Client: What surface of the target does this 87-residue minibinder cover? The target is a restriction endonuclease type IV Mrr domain-containing protein, or possibly one domain of it.

Target: MVNSRNKGAAFERFIVNKINNYFSSNNIDKRVKRNLDQYQEKGQADIYLDNFAIECKRYKAGSNMPRNNWWTQTLESAGDKYIPILIWKYDRQKIQCIVPAWLVSDVPRSNKITMMCPLTDLCENMDEILQKAHGC

Starting binder: MRRFRKMNAYLLLPFDDPNSSDDEIKELLRMYLDADYGLDFDDDEIDSLWERIVEFNAENGGYVRIEALEGRPRSFRFTRSDDDDDQ

Co-folded model of the target and the binder:
Amino acid sequence: MVNSRNKGAAFERFIVNKINNYFSSNNIDKRVKRNLDQYQEKGQADIYLDNFAIECKRYKAGSNMPRNNWWTQTLESAGDKYIPILIWKYDRQKIQCIVPAWLVSDVPRSNKITMMCPLTDLCENMDEILQKAHGC
Amino acid sequence: MRRFRKMNAYLLLPFDDPNSSDDEIKELLRMYLDADYGLDFDDDEIDSLWERIVEFNAENGGYVRIEALEGRPRSFRFTRSDDDDDQ
Repeated sequence: MVNSRNKGAAFERFIVNKINNYFSSNNIDKRVKRNLDQYQEKGQADIYLDNFAIECKRYKAGSNMPRNNWWTQTLESAGDKYIPILIWKYDRQKIQCIVPAWLVSDVPRSNKITMMCPLTDLCENMDEILQKAHGC
Repeated sequence: MRRFRKMNAYLLLPFDDPNSSDDEIKELLRMYLDADYGLDFDDDEIDSLWERIVEFNAENGGYVRIEALEGRPRSFRFTRSDDDDDQ
């Protein structure tokens, strides 16, 4: 039986591994790791990748929606410097993400309207998302 | 022009952001509906849609997911985070 602290750390490691495996499989010369400063400083994201700040949430039970305040926390961790991404998993559900809508749609660059999608769909489009994030 | 592989993505409106204005969100929503569904909402239509979303959320402070209904243009299904087993 794994307590909630261990579930959170394990989930972050799983997300890091999934991202790095995608990079390796597609010959992308990038690598991410967990941000260990999150345990010593408030406002730190769990994972940084290029211009992205990624917040990870792992909980036992929940609806098919993120919990209140999770996006606000993600915005706080990203600040003005980073693009916010929220990733979460409830037991027996798919890993879900929230990204700003402009990453996957032709709308103005704003964090105030978002898209929810499974992590697998986001990963399958990572090349396009990375290119759009660099403003090209 | 979209170069994305098929995504099962849904519009999600966060109502827990105190810095958003209704006018800003409505304009972003109008642009999204045009870009992703080819729906050109005028001011009255976007105001009406926004009023329905806000009424559906009923000040719950969570999130509203918006899904366009297949085969029924300008029809949407709303889901909110607080209708489930939020414990």

Consultant: It covers the target strand around T114 to M116, pairing its own first strand with it. Its first helix lies over the target loop from S105 to I113, while its second strand meets target M65 to W71. All structures and binding effects here are predicted, and none is measured.

Client: Does the R80I+D82W design show enhanced predicted affinity over the start?

Consultant: No, it is greatly diminished. Binder R80, in the third strand, and D82, in the following loop, only graze target M65 and N68. With both made hydrophobic, the binder cannot be placed reliably, which such faint contacts do not explain.

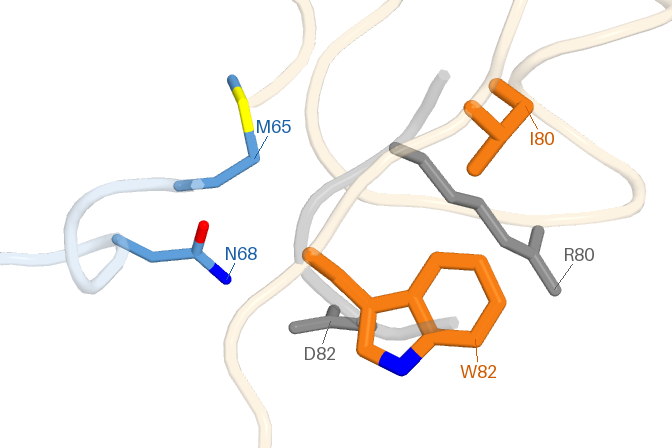
R80I+D82W near target M65 and N68, with old side chains gray, new ones orange and target residues blue. The close-ups each come from a single predicted structure, whose polar contacts are dashed; some don't hold up in repeat predictions, and the text doesn't count them.

Client: Is predicted binding preserved in L12F+D84S?

Consultant: No, it is sharply reduced. Binder L12, in the first strand, nestles against target M65, P66, I98 and M116, while loop residue D84 has no stable contact. No dependable complex emerges, perhaps because a rigid phenylalanine ring crowds that patch.

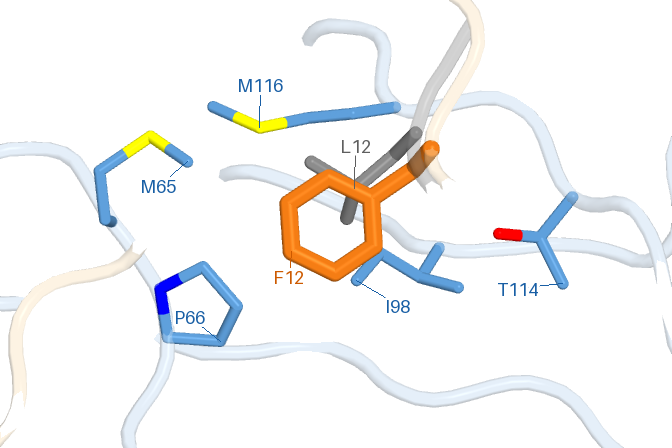
L12F among target M65, P66, I98 and M116.

Client: If the binder carried F4R+L28F+R80L, would its modelled binding get stronger?

Consultant: No, it would weaken greatly, leaving the binding mode uncertain. Binder loop residue F4 originally rests on target V104, N125 and E128, and helix residue L28 on target P108, S110 and I113. Added charge at one or bulk at the other could be responsible, though R80L may contribute.

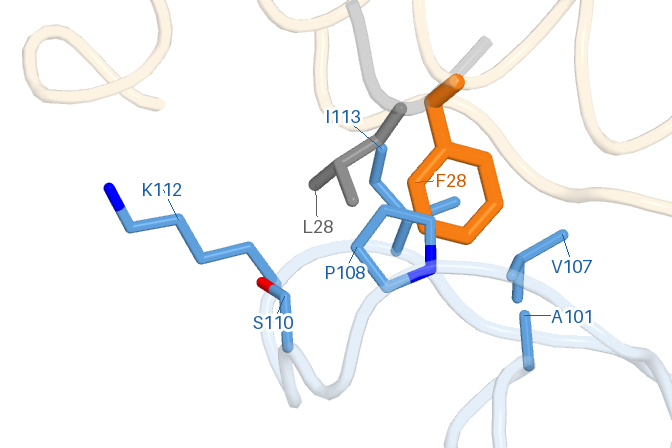
L28F beside target P108, S110 and I113.

Client: Does F4Y+L28G enhance computed affinity?

Consultant: No, it falls steeply. Binder Y4 keeps the old packing and adds a hydrogen bond to the backbone of target L103, but G28 only skims target V107 and I113. Glycine removes the packing side chain and tends to loosen helices, making it the likelier cause.

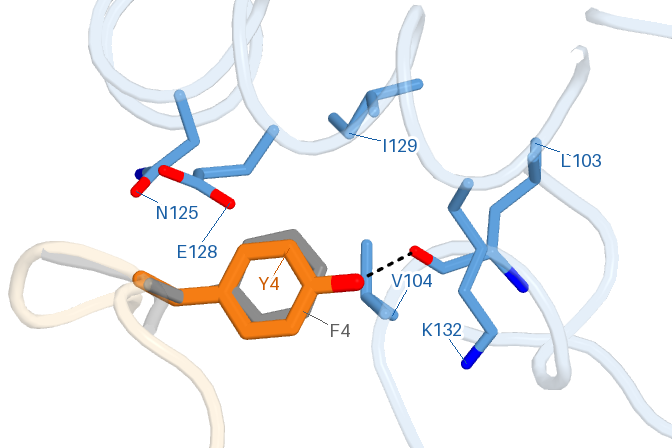
F4Y near target L103, V104, N125 and E128.

Client: Is binding expected to hold up with Y10E+L12R?

Consultant: No, it is predicted to drop heavily, with no trustworthy placement. In the start, binder Y10 and L12 pair through their backbones with target M116 and T114. Both positions become charged, and arginine plausibly suits the greasy surroundings of position 12 poorly.

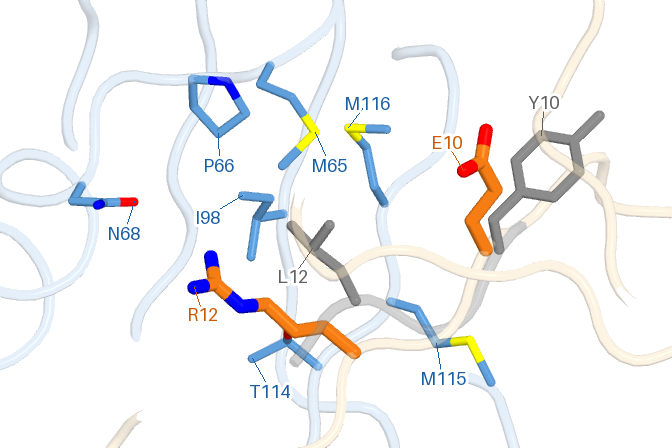
Y10E+L12R near target I98, T114 and M116.

Client: Would R5E+L12K+N60T strengthen predicted binding?

Consultant: No, it would be much weaker, and the complex is unresolved. In the starting binder's loops, the R5 backbone bonds to target N125 and N60 brushes target N68. Lysine again brings charge to the hydrophobic patch around binder position 12, a reasonable suspect that is not isolated here.

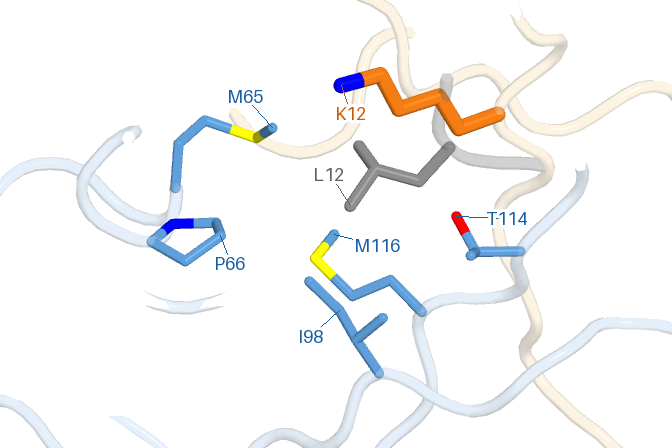
L12K among target M65, P66, I98 and M116.

Client: Does L13M+E24L+V64S show enhanced modelled affinity?

Consultant: No, it is much diminished, with no clear docking arrangement. Binder L13 originally leans on target I113, and helix residue E24 forms a salt bridge with target K112 that leucine cannot make. Binder V64, in the second strand, has no regular target contact, so serine might act through the fold.

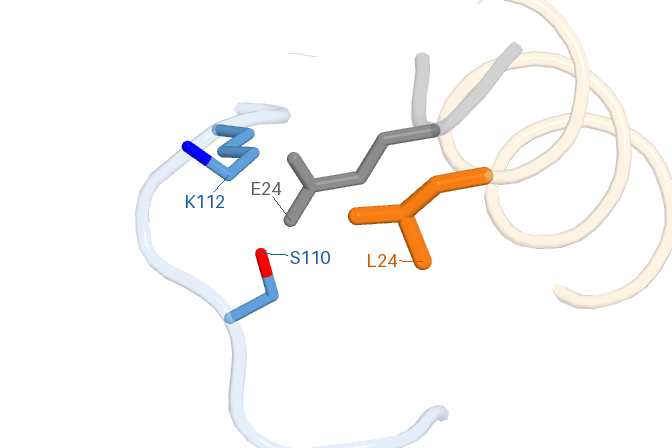
E24L beside target S110 and K112.

Client: Is predicted binding preserved in F4P+Y10T+L12V?

Consultant: Preserved and improved, so this design becomes the running best. Binder T10 and V12 keep the strand pairing, and V12 still meets target M65, I98 and M116, though no longer P66. Binder P4 gives up the phenylalanine's packing, and nearby hydrogen bonds are lost, so contacts alone do not explain the gain. Threonine and valine branch next to the backbone and favor strands, which may steady the pairing.

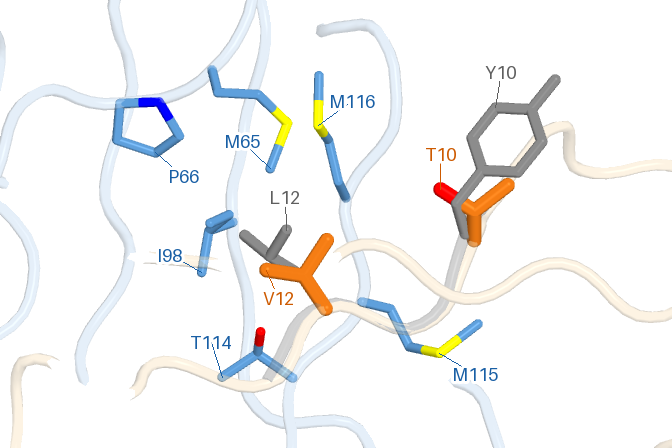
Y10T+L12V near target M65, I98, T114 and M116.

Client: If that design also carried Y32L+A35N, would computed binding get stronger?

Consultant: No, it would stay about the same, and neither swap is kept. On the binder helix, L32 retains target M115 and adds I113, while N35 adds a hydrogen bond to the backbone of target D106. Losses elsewhere, including binder V12 against target M65, may offset these gains.

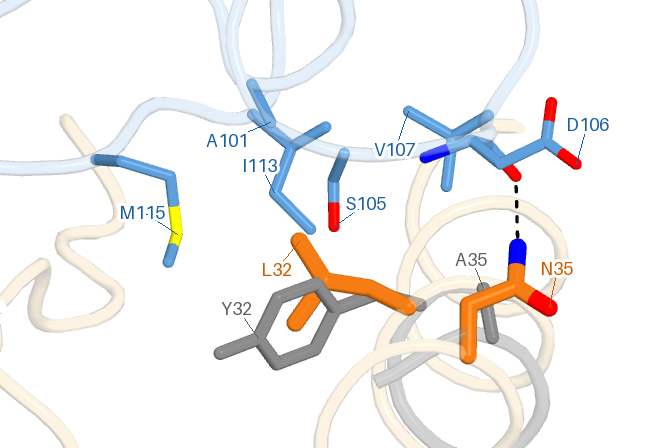
Y32L+A35N near target D106, I113 and M115.

Client: Does D16I+L28W enhance predicted affinity over the running best?

Consultant: No, it is severely diminished. Binder loop residue D16 hydrogen-bonds to target N69 and T72, whereas I16 makes no lasting contact. Binder W28 keeps leucine's partners and adds target V107. The lost polar anchor, the bulky ring or both could be the cost.

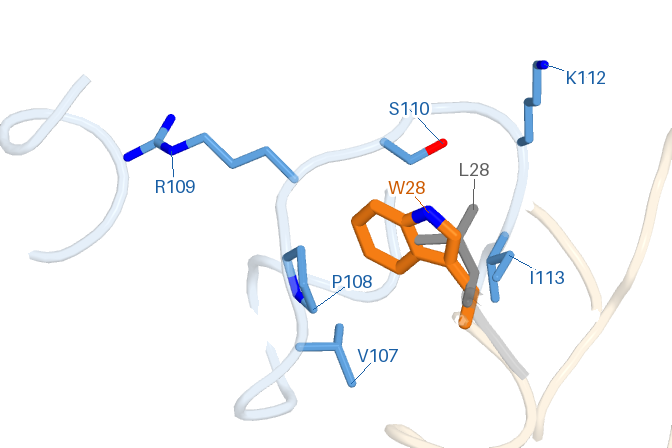
L28W beside target V107, P108, S110 and I113.

Client: Is modelled binding maintained with L13I+E24Y+Y32R?

Consultant: No, it is reduced. Binder I13 loses the packing against target I113, and Y24 trades target K112 for S110. Binder R32 gains a hydrogen bond to target S105, but binder D36 loses its own bond there. The new contacts apparently fail to repay the old.

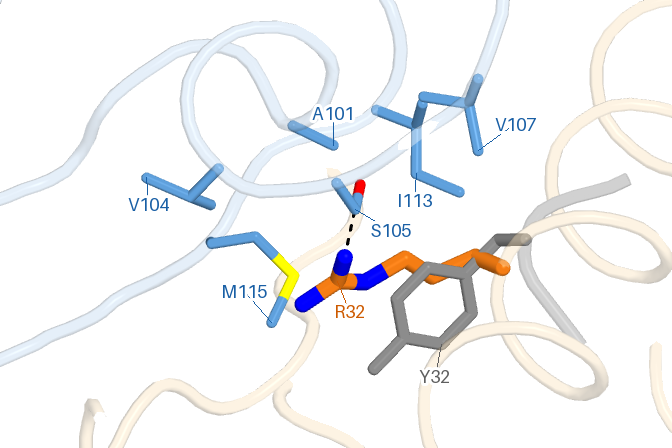
Y32R near target S105, V107 and M115.

Client: Would E24Q+Y32H+S81A make predicted binding stronger?

Consultant: No, it would be similar, so the running best stands. Binder Q24, H32 and A81 keep their packing against target K112, M115 and M65 respectively, and H32 adds target I113. These positions seem to allow some variety when that packing survives.

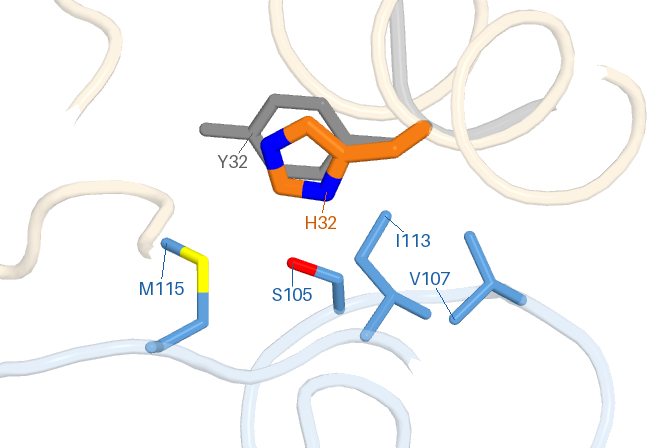
Y32H beside target I113 and M115.

Client: Does I25L+L28I+R65M show enhanced computed affinity?

Consultant: No, it is far lower, and the binder finds no convincing position. Beforehand, binder I25 touches target K112, L28 sits on the same target loop, and second-strand R65 lies against target M65. The helix swaps alter only branching, so shape may matter, although losing the arginine could too.

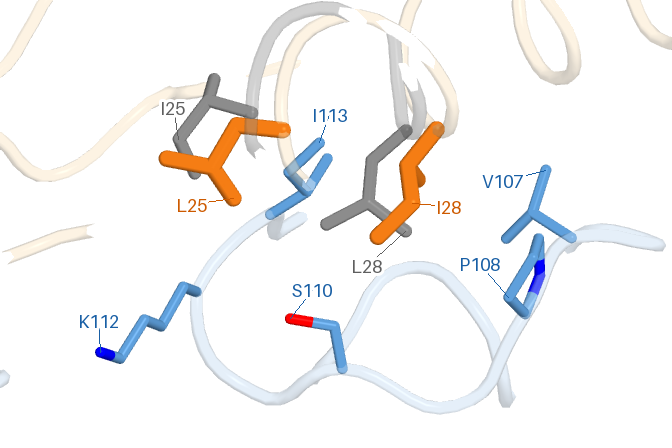
I25L+L28I near target P108, K112 and I113.

Client: Is predicted binding preserved in M7L+L28V?

Consultant: No, it is greatly reduced. In the binder's opening loop, L7 keeps target V104, D121 and N125 but loses methionine's contact with C117. Binder V28 loses target S110. Both side chains remain hydrophobic but are shorter, suggesting that reach matters.

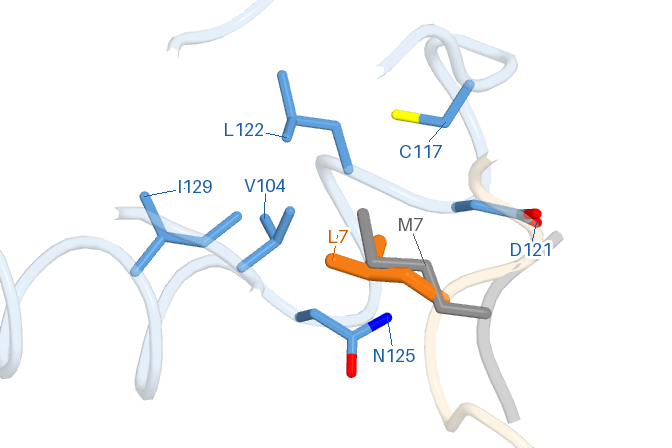
M7L among target V104, C117, D121 and N125.

Client: With K6N+Y32F, would modelled binding get stronger?

Consultant: Yes, it would, and both swaps join the running best. Binder loop residue K6 only grazes target N125, while N6 hydrogen-bonds to it. Binder F32 keeps target M115 and adds S105 and V107, perhaps because the ring settles better without its hydroxyl. Either swap or both may supply the gain.

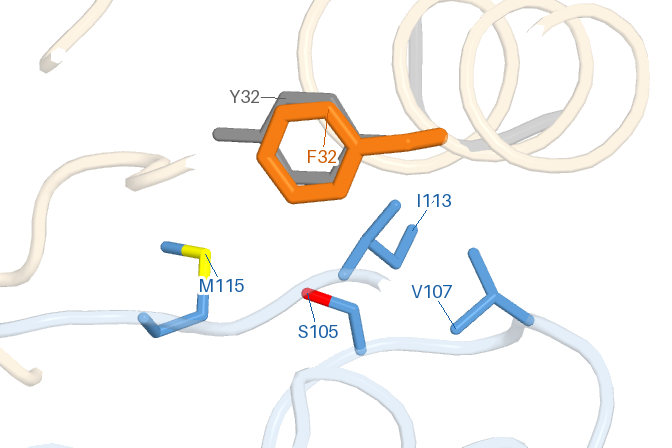
Y32F beside target S105, V107 and M115.

Client: Does adding D17E+Y63W enhance predicted affinity?

Consultant: No, it is strongly diminished. Binder Y63, in the second strand, hydrogen-bonds to the backbones of target R67, W70 and W71. Tryptophan finds new packing on target M65 and I98 but keeps only the R67 bond, suggesting that tyrosine's hydroxyl matters. The loop swap D17E loses just faint contacts with target T72 and L75.

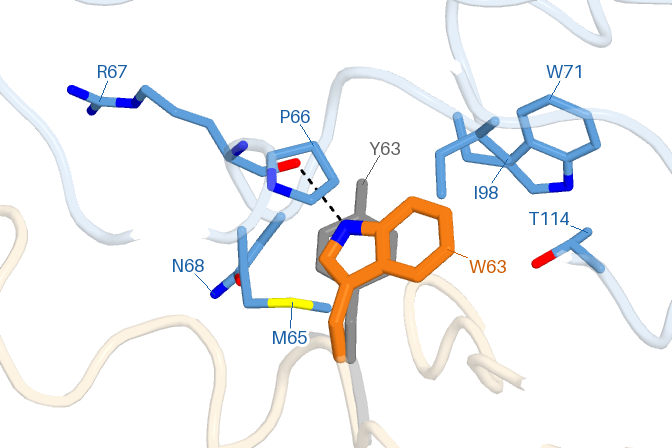
Y63W among target M65, P66, R67, W71 and I98.

Client: Is computed binding preserved in D83Q+D84P?

Consultant: Yes, essentially preserved, though the swaps are not carried forward. In the binder's tail, position 83 stays free of stable contact, and position 84 goes from brushing target S63 and R67 to brushing R67 and N68. Such loose contact fits the neutral result.

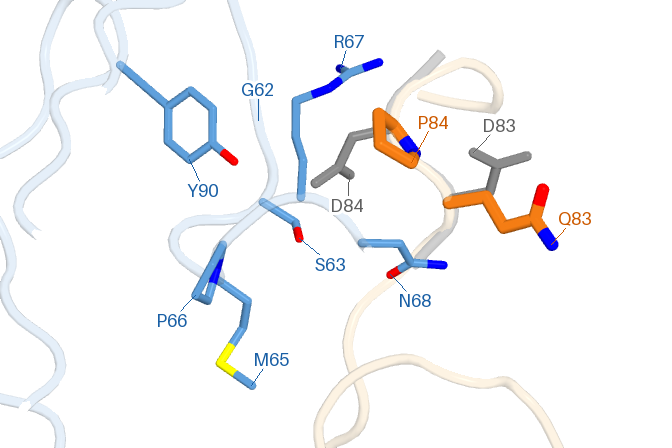
D83Q+D84P near target S63, R67 and N68.

Client: Would M1F+N8D+L28I strengthen predicted binding?

Consultant: No, it would weaken sharply. At the binder's tip, F1 gains target V104 and K132, and loop residue D8 keeps its backbone bond to target D121. Binder I28 holds target I113 but loses P108 and S110. That lost packing is a plausible cause, as is repulsion between binder D8 and target D121.

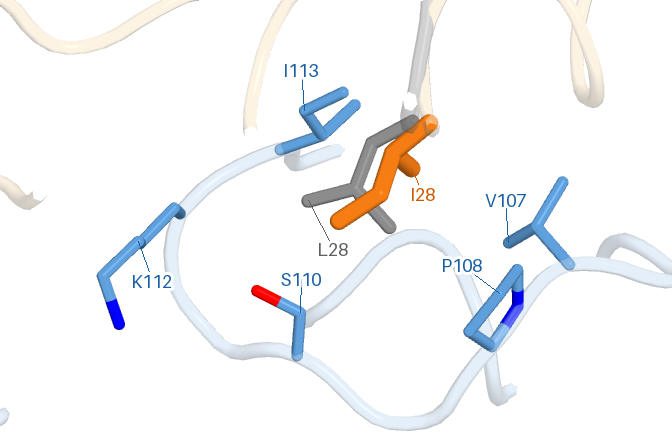
L28I beside target P108, S110 and I113.

Client: Does L13A+I25M+D84F show enhanced modelled affinity?

Consultant: No, it is greatly diminished. Binder A13 no longer reaches target I113, M25 still touches target K112, and F84 loses the aspartate's glancing contacts. Binder D16 also loses its bond to target N69. Trimming position 13 may loosen the strand and adjoining loop, though the effects cannot be separated.

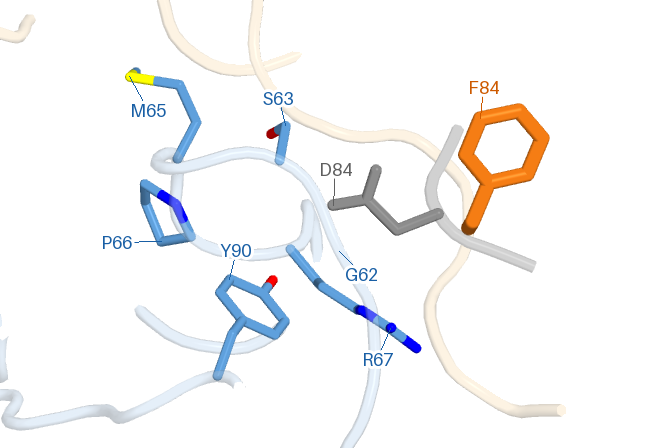
D84F near target S63 and R67.

Client: Which design comes out best overall?

Consultant: The one carrying F4P+K6N+Y10T+L12V+Y32F. It is predicted to bind far better than the start, with a confidently modelled interface.

Its sequence: MRRPRNMNATLVLPFDDPNSSDDEIKELLRMFLDADYGLDFDDDEIDSLWERIVEFNAENGGYVRIEALEGRPRSFRFTRSDDDDDQ

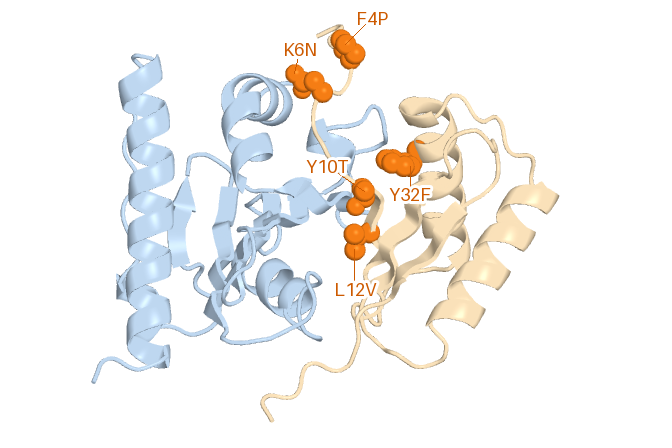
The whole final complex, with the target pale blue, the binder pale orange and side chains that differ from the start as orange spheres.

Client: What does this target want from a binder?

Consultant: The predictions favor a strand paired with target T114 and M116, with strand-forming threonine and valine at binder positions 10 and 12. Around it they favor closely fitted hydrophobic side chains: binder M7 reaching target C117, L13 on target I113, L28 across target P108, S110 and I113, and F32 against target V107 and M115. The favored polar anchors are binder N6 to target N125, D16 to target N69 and T72, and Y63 to the target backbone at R67, W70 and W71.

The predictions disfavor charge or a large ring at binder position 12, and removing the hydrogen bonds of D16 or Y63. Every design replacing binder L13 or L28 fares worse, even with similar side chains, while position 32 and parts of the tail allow more freedom. Because the swaps always come in groups, each of these preferences is an inference.